The target is a DUF4174 domain-containing protein from Psychromonas.

Target sequence: MLKIEAKYFKYITLVMSFLLSTFVYSDQEELLNIEQLLWENRIILIYLSNEDNGDDIENKRLLTKYKAQINERELIWFIIKESEIMTNYPNKLSNEFISNTKNRFPIERNKVLLIGKDGGIKAKGAELNLNFIFEEVDSMPMRQQEIKNSIE

Starting minibinder: VKQLSKEEARAVAERFRPEIEEANRRINEVLDSDLSEEEKRRRQAAIYLELQQKIEAKTNISMAALIYIFPPPAGSDLYALA

A model of the two together, with the target as the first chain:
């Protein structure tokens, strides 16, 4: 009766201890590189210098304003400075993420890159242009099928 | 008969990863050039077509399926049927 529940309470404590152990195990789920997002997401890379505070503020404003349209298209964005990064990715980024991304997609500062679900570079520009990006994404056959599947 | 599953598309991309990485390198060079935006798109589309043809030659995957999973940029004549 109550004694049985108290007996199993020890196992709840052991399970909680096991969950603490999996803290190290769950480090395997942090995002190491953007390749882990392919075939799930389209990607916007925004490379800024640390001195581009005006562009940084404007980019964050636009990405917030158009959050619904970004999410509808499964877009994950990254604003990458030399040692600082912001993203709409919901989980932890590895310490190596910035260097891995720059090695895979080497790009000058103050550039924006659109990467398709296939890992292919679809567009590159000097500044964030969400209307252009949405038009590029909406032209893709896989996006057109996604729209068709989601609408009656 | 035409579309690959997500898992199949991922497997093709992994098998041809060196070719995809080389295509991206060439695309970067085109996009960084002094060419007009129209010429950049045309050359970028040509690079995607070359990639698709390499994969088609080594697999049984149709060009239609390859265009679906490795699409060129908007405004490309690759969507126009000859």
């Amino acid at each position: 009766m109550l004694k049985i529940e108290a007996k199993y309470f020890k196992y709840i404590t052991l399970v909680m201890s096991f969950l603490l152990s999996t803290f190290v195990y769950s480090d395997q789920e942090e995002l190491l590189n953007i390749e882990q997002l392919l075939w799930e997401n389209r990607i916007i890379l925004i490379y800024l210098s640390n001195e581009d505070n005006g562009d940084d503020i404007e980019n964050k404003r636009l990405l917030t304003k158009y959050k619904a349209q970004i999410n509808e298209r499964e877009l994950i964005w990254f604003i990458i400075k030399e040692s600082e990064i912001m993203t709409n990715y919901p989980n932890k980024l590895s310490n190596e993420f910035i260097s891995n991304t720059k090695n895979r997609f080497p790009i000058e500062r103050n550039k924006v890159l659109l990467i398709g679900k296939d890992g292919g570079i679809k567009a590159k520009g000097a500044e964030l242009n969400l209307n252009f990006i949405f038009e590029e994404v909406d032209s893709m056959p896989m996006r057109q099928q996604e729209i068709k599947n989601s609408i009656e | 008969v035409k579309q690959l599953s997500k898992e199949e598309a991922r497997a093709v991309a992994e098998r041809f990863r060196p070719e995809i990485e080389e295509a991206n390198r060439r695309i970067n060079e085109v996009l960084d050039s002094d060419l007009s935006e129209e010429e950049k798109r045309r050359r970028q589309a040509a690079i995607y077509l070359e990639l698709q043809q390499k994969i088609e030659a080594k697999t049984n995957i149709s060009m239609a399926a390859l265009i679906y999973i490795f699409p060129p940029p908007a405004g490309s004549d690759l969507y126009a049927l000859a």

Nothing here is measured: every structure and outcome is a computed prediction.

## Design 1

In the binder's second helix, Gln44 hydrogen-bonds to the backbone of target Ile121 and Lys122, while loop residue Asn60 has no steady contact. True or false: Q44V with N60D is predicted to outperform the starting design?

True, and it becomes the parent for further mutations. Neither new residue holds a steady contact, but binder Asn28 gains a hydrogen bond to the backbone of target Pro106. Valine cannot replace glutamine's side-chain hydrogen bonds, so these appear dispensable. Either mutation could account for the gain.

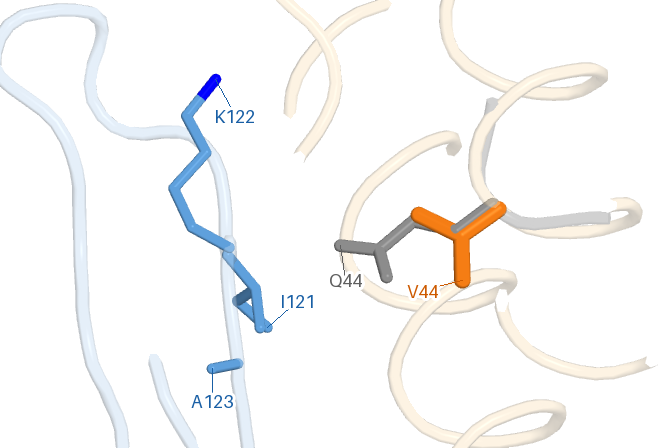
Q44V beside target Ile121, Lys122 and Ala123, with the old side chain gray, the new one orange and target residues blue. Each close-up shows one of several predicted models, with close polar atoms joined by dashes; the text counts only contacts that most of the models share.

## Design 2

In the binder's first helix, Glu21 forms a salt bridge with target Arg104, and Ile27 packs against target Ile121. Is E21D with I27A likely to harm binding?

Yes, severe harm is predicted, and the parent stays. No reliable pose emerges. Both side chains get shorter, which may strain the salt bridge and remove hydrophobic packing.

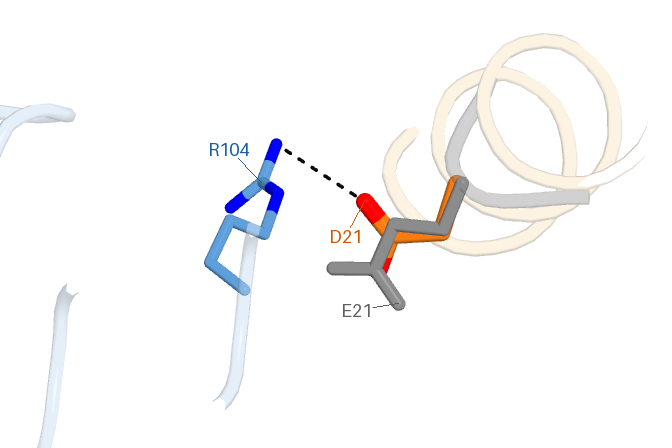
E21D near target Arg104.

## Design 3

Binder Tyr48, in the second helix, hydrogen-bonds to the target's Ile121 backbone and to Lys122, which it also leans against. Does Y48I, with E21R at the Arg104 salt bridge, at least match the parent's predicted binding?

No, it falls far short and is dropped. Its placement is uncertain. Isoleucine lacks tyrosine's hydroxyl, and Arg21 would face a like charge, so either could be responsible.

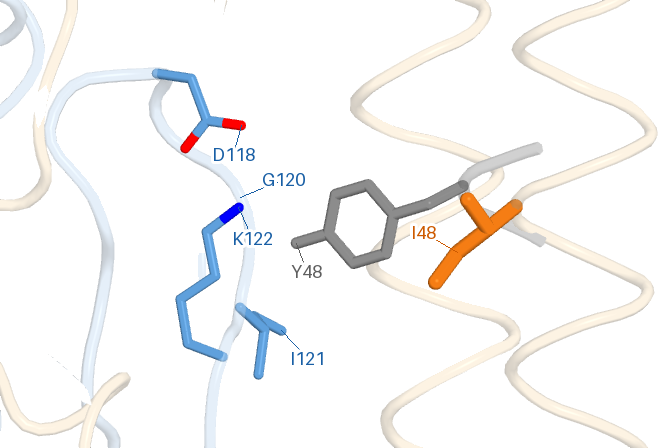
Y48I overlaid on the parent's pose, near target Ile121 and Lys122.

## Design 4

In the binder's first helix, Ala9 rests on target Trp39, while Asn24 hydrogen-bonds to the backbone of target Gly119 and Ile121. Can A9G with N24V out-bind the parent in the prediction?

No, it does far worse and is discarded. No convincing complex forms. Glycine may loosen the helix and uncover Trp39, while valine has no polar group to offer the backbone.

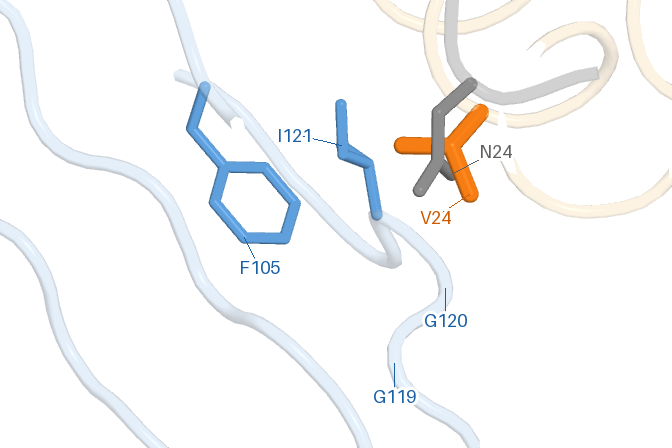
N24V overlaid on the parent's pose, near target Gly119 and Ile121.

## Design 5

Arg17, in the binder's first helix, pairs with target Glu35 but lies near the like-charged Arg104. Does R17A, with Y48L at the Ile121 and Lys122 contact, give the target a stronger predicted partner?

No, a much weaker one, so the parent stands. The pose is unresolved. Any relief from repulsion is perhaps outweighed by losing a salt bridge and the tyrosine's hydrogen bonds.

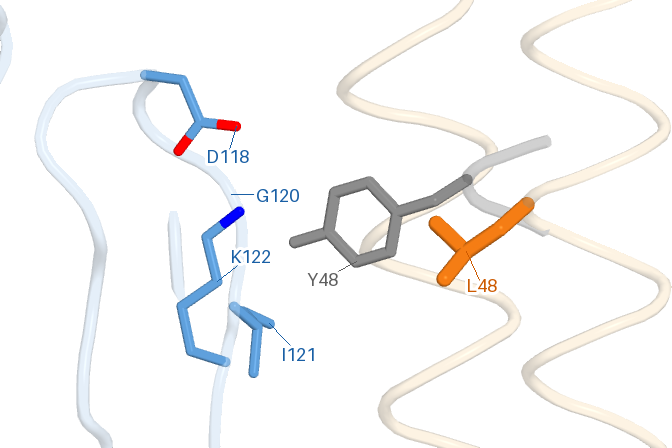
Y48L overlaid on the parent's pose, near target Ile121 and Lys122.

## Design 6

Binder Tyr68, in the third helix, lies against target Pro141 and Met142, and loop residue Phe70 against target Trp39 and Asp118. What happens to predicted binding with Y68M and F70N?

It gets much weaker, and neither mutation is kept. The binder finds no dependable position. Flexible methionine and small, polar asparagine probably substitute poorly for two broad aromatic rings.

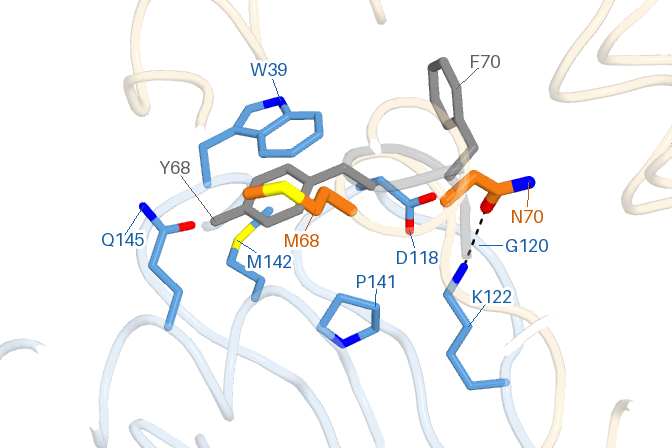
F70N and Y68M near target Trp39, Asp118, Pro141 and Met142.

## Design 7

Binder Tyr48 bonds to target Ile121 and Lys122, third-helix Ile69 touches target Trp39, and loop residue Pro73 grazes target Lys122 and Glu136. True or false: Y48E, I69F and P73R together are predicted to outperform the parent?

False, they underperform badly and are set aside. No trustworthy pose shows whether the new charges find partners. Lost tyrosine packing, crowding at Trp39 or a floppier loop could each contribute.

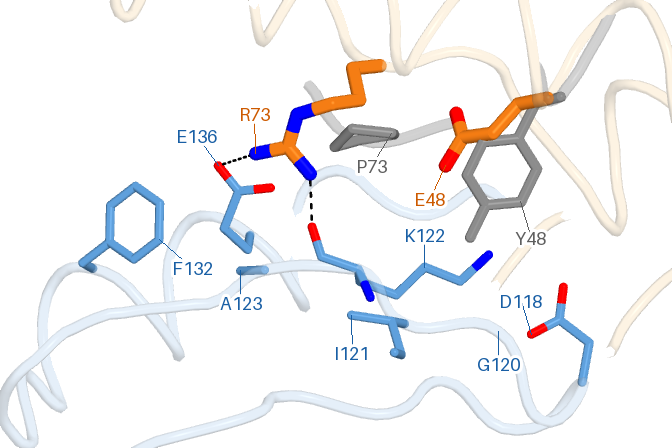
Y48E and P73R near target Ile121, Lys122 and Glu136.

## Design 8

Lys6, early in the binder's first helix, forms a salt bridge with target Glu40. Is K6P, with F70L at the Trp39 and Asp118 contact, likely to harm binding?

Yes, the predicted loss is large, and the parent remains. The docking is uncertain. Proline cannot supply the positive charge, and leucine offers Trp39 no aromatic face.

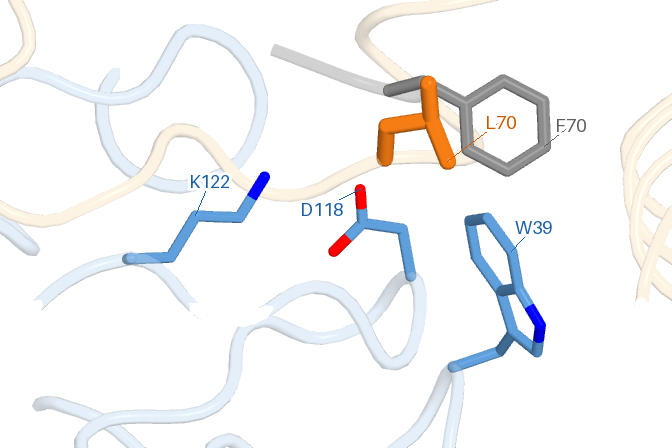
F70L overlaid on the parent's pose, near target Trp39 and Asp118.

## Design 9

Arg10, in the binder's first helix, both lies against target Trp39 and pairs with target Glu40. Does R10F, with E21D at the Arg104 salt bridge, at least equal the parent's predicted binding?

No, it misses by a wide margin and is dropped. No clear pose appears. Phenylalanine could pack on tryptophan but cannot pair with glutamate, though Asp21 may share the blame.

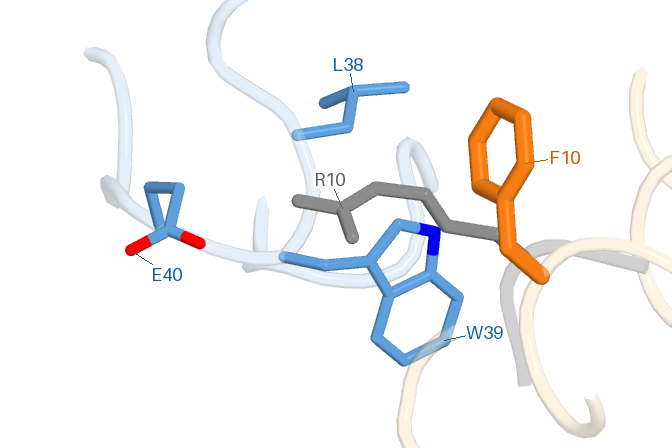
R10F overlaid on the parent's pose, near target Trp39 and Glu40.

## Design 10

Gln3, near the binder's N-terminus, has no steady contact, whereas Arg10 engages target Trp39 and Glu40. Can Q3R with R10V out-bind the parent in the prediction?

No, it falls well short and is not kept. The binder adopts a different pose, with Arg3 brushing target Phe23 and Val24, and Val10 making no steady contact. Losing Arg10 may remove an anchor for the original arrangement.

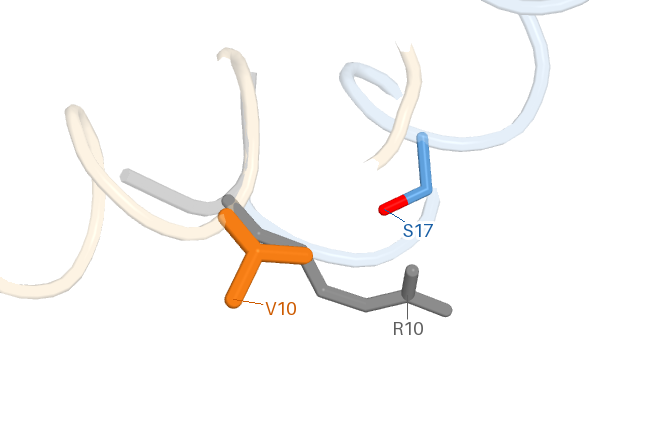
R10V near target Ser17, with the old binder laid onto the new pose.

## Design 11

Binder Lys6 and Arg17 pair with target Glu40 and Glu35, respectively, and the backbone of binder loop residue Ala74 hydrogen-bonds to target Glu136. Do K6I, R17Q and A74Q give the target a stronger predicted partner?

No, a far weaker one, leaving the parent in place. The complex is poorly defined. Removing two positive charges opposite glutamates is a plausible cause, although Gln74 may also matter.

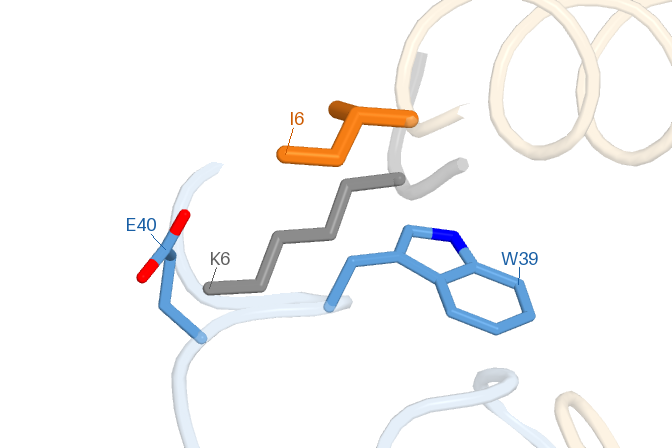
K6I overlaid on the parent's pose, near target Trp39 and Glu40.

## Design 12

Binder Gln3 has no lasting contact, Arg10 meets target Trp39 and Glu40, and Tyr68 covers target Pro141 and Met142. What happens to predicted binding with Q3L, R10S and Y68F?

It weakens sharply, so the parent stays. No credible pose results. Phenylalanine preserves the ring at position 68, making serine's lack of reach and charge the likelier cause, though no mutation is tested alone.

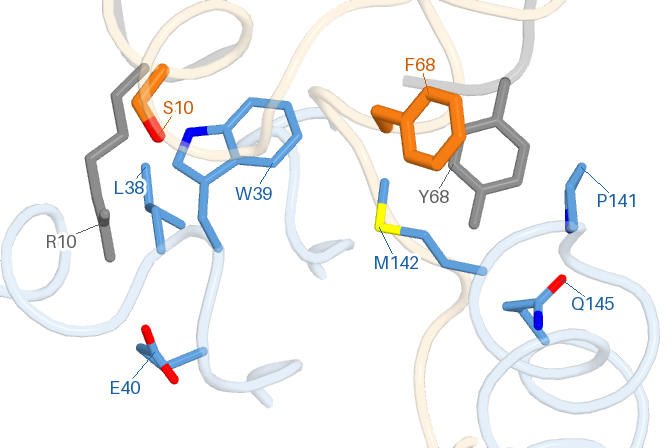
Y68F and R10S overlaid on the parent's pose, near target Trp39, Glu40, Pro141 and Met142.

## Design 13

Binder Arg10 contacts target Trp39 and Glu40, while Ala74 bonds through its backbone to target Glu136. True or false: R10L with A74R is predicted to outperform the parent?

False, it does much worse and is discarded. Its position is unresolved. Leucine offers packing without charge, and an arginine near Glu136 apparently fails to compensate, or may itself disturb the loop.

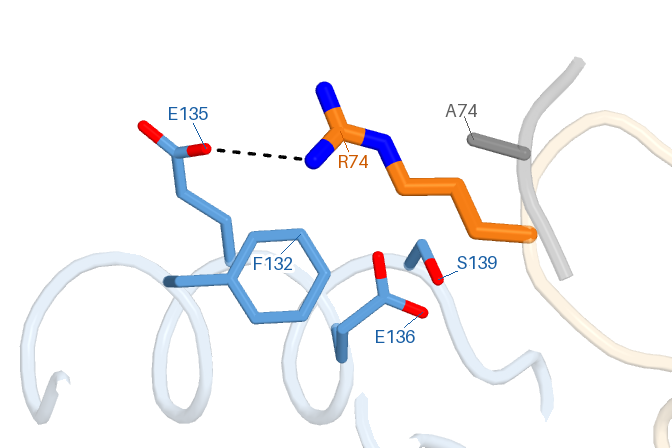
A74R near target Glu135, Glu136 and Ser139.

## Design 14

Asn28, in the binder's first helix, hydrogen-bonds to target Lys124 and the Pro106 backbone. Is N28Y, with Y68V at the Pro141 and Met142 contact, likely to harm binding?

Yes, the predicted harm is substantial, and the parent stands. No reliable docking is found. Tyrosine may be too bulky for asparagine's polar niche, and valine too small to cover the hydrophobic patch.

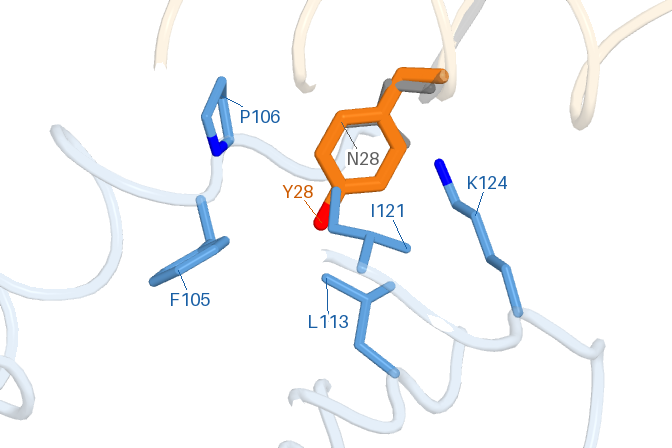
N28Y overlaid on the parent's pose, near target Pro106, Ile121 and Lys124.

## Design 15

Binder Arg10 and Phe70 both touch target Trp39, and also reach target Glu40 and Asp118, respectively. Does R10P with F70L at least match the parent's predicted binding?

No, it falls far below and is dropped. The pose is again uncertain. Proline removes the charge and probably distorts the helix, while leucine may thin the packing on Trp39.

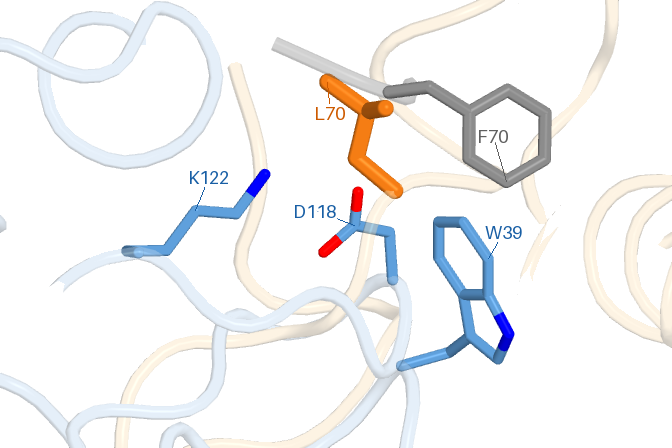
F70L overlaid on the parent's pose, near target Trp39 and Asp118.

## Design 16

Gln52 and Glu56, in the binder's second helix, and Leu81, in its fourth, make no steady target contacts. Can Q52Y, E56I and L81Q together out-bind the parent in the prediction?

Yes, and all three are kept. The new residues make no steady contacts either, but the interface shifts. Binder Leu31 gains packing on target Ile121, and binder Asp32 now touches target Glu108 and makes a backbone hydrogen bond with Arg109. Binder Ala13, Glu21 and Asn24 lose contacts with target Trp39, Arg104 and Gly119, respectively. The effect seems indirect, perhaps through helix packing, and the contacts do not reveal which mutation matters.

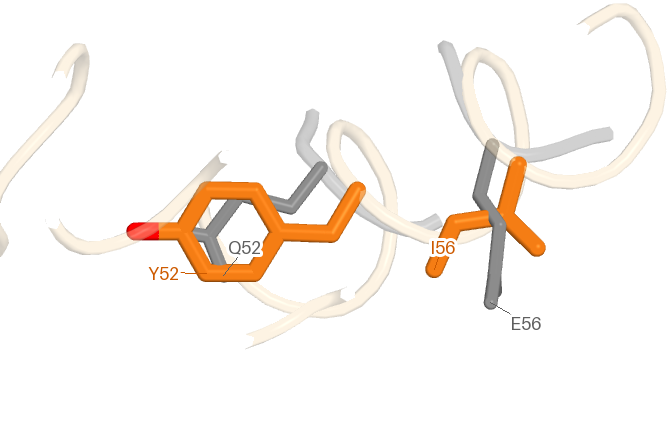
Q52Y and E56I, with no target residue close enough to be drawn.

## What does this target want from a binder?

Design 16 is the best overall, carrying Q44V, Q52Y, E56I, N60D and L81Q. It has a confidently modelled interface and is predicted to bind far better than the starting design.

Final sequence: VKQLSKEEARAVAERFRPEIEEANRRINEVLDSDLSEEEKRRRVAAIYLELYQKIIAKTDISMAALIYIFPPPAGSDLYAQA

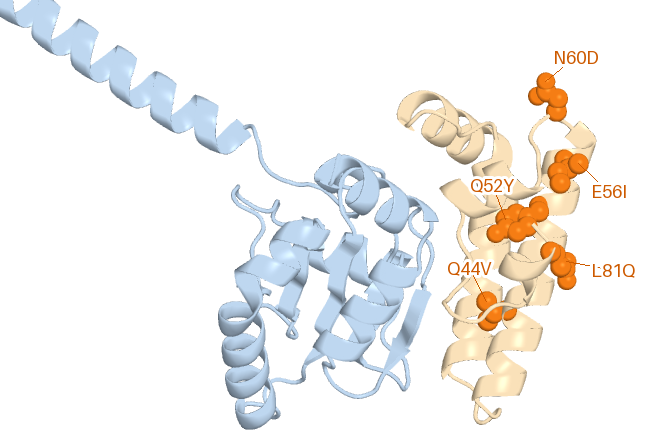
The final complex, with the target pale blue, the binder pale orange and side chains that differ from the start as orange spheres.

The predictions favor surrounding target Trp39 with binder Ala9, Ile69, Phe70 and the long side chains of Lys6 and Arg10. Positive charges at binder positions 6 and 10 suit target Glu40, and one at 17 suits Glu35.

They also favor binder Asn28 and hydrophobic Leu31 against target Ile121 and Lys124, with acidic Asp32 and Asp34 pairing with target Lys124 and Arg109. Binder Tyr48 supplies a hydrogen bond to target Lys122, and the rings of Tyr68 and Tyr79 cover target Pro141. The backbone of the binder's Pro71–Ala74 loop bonds to target Lys122 and Glu136.

The predictions argue against removing those positive charges, replacing the aromatic residues at 48, 68 and 70, or putting proline or glycine in the first helix. Because mutations always come in groups, these preferences are inferences. Both predicted gains come from leaving these anchors intact and introducing side chains with no steady target contact.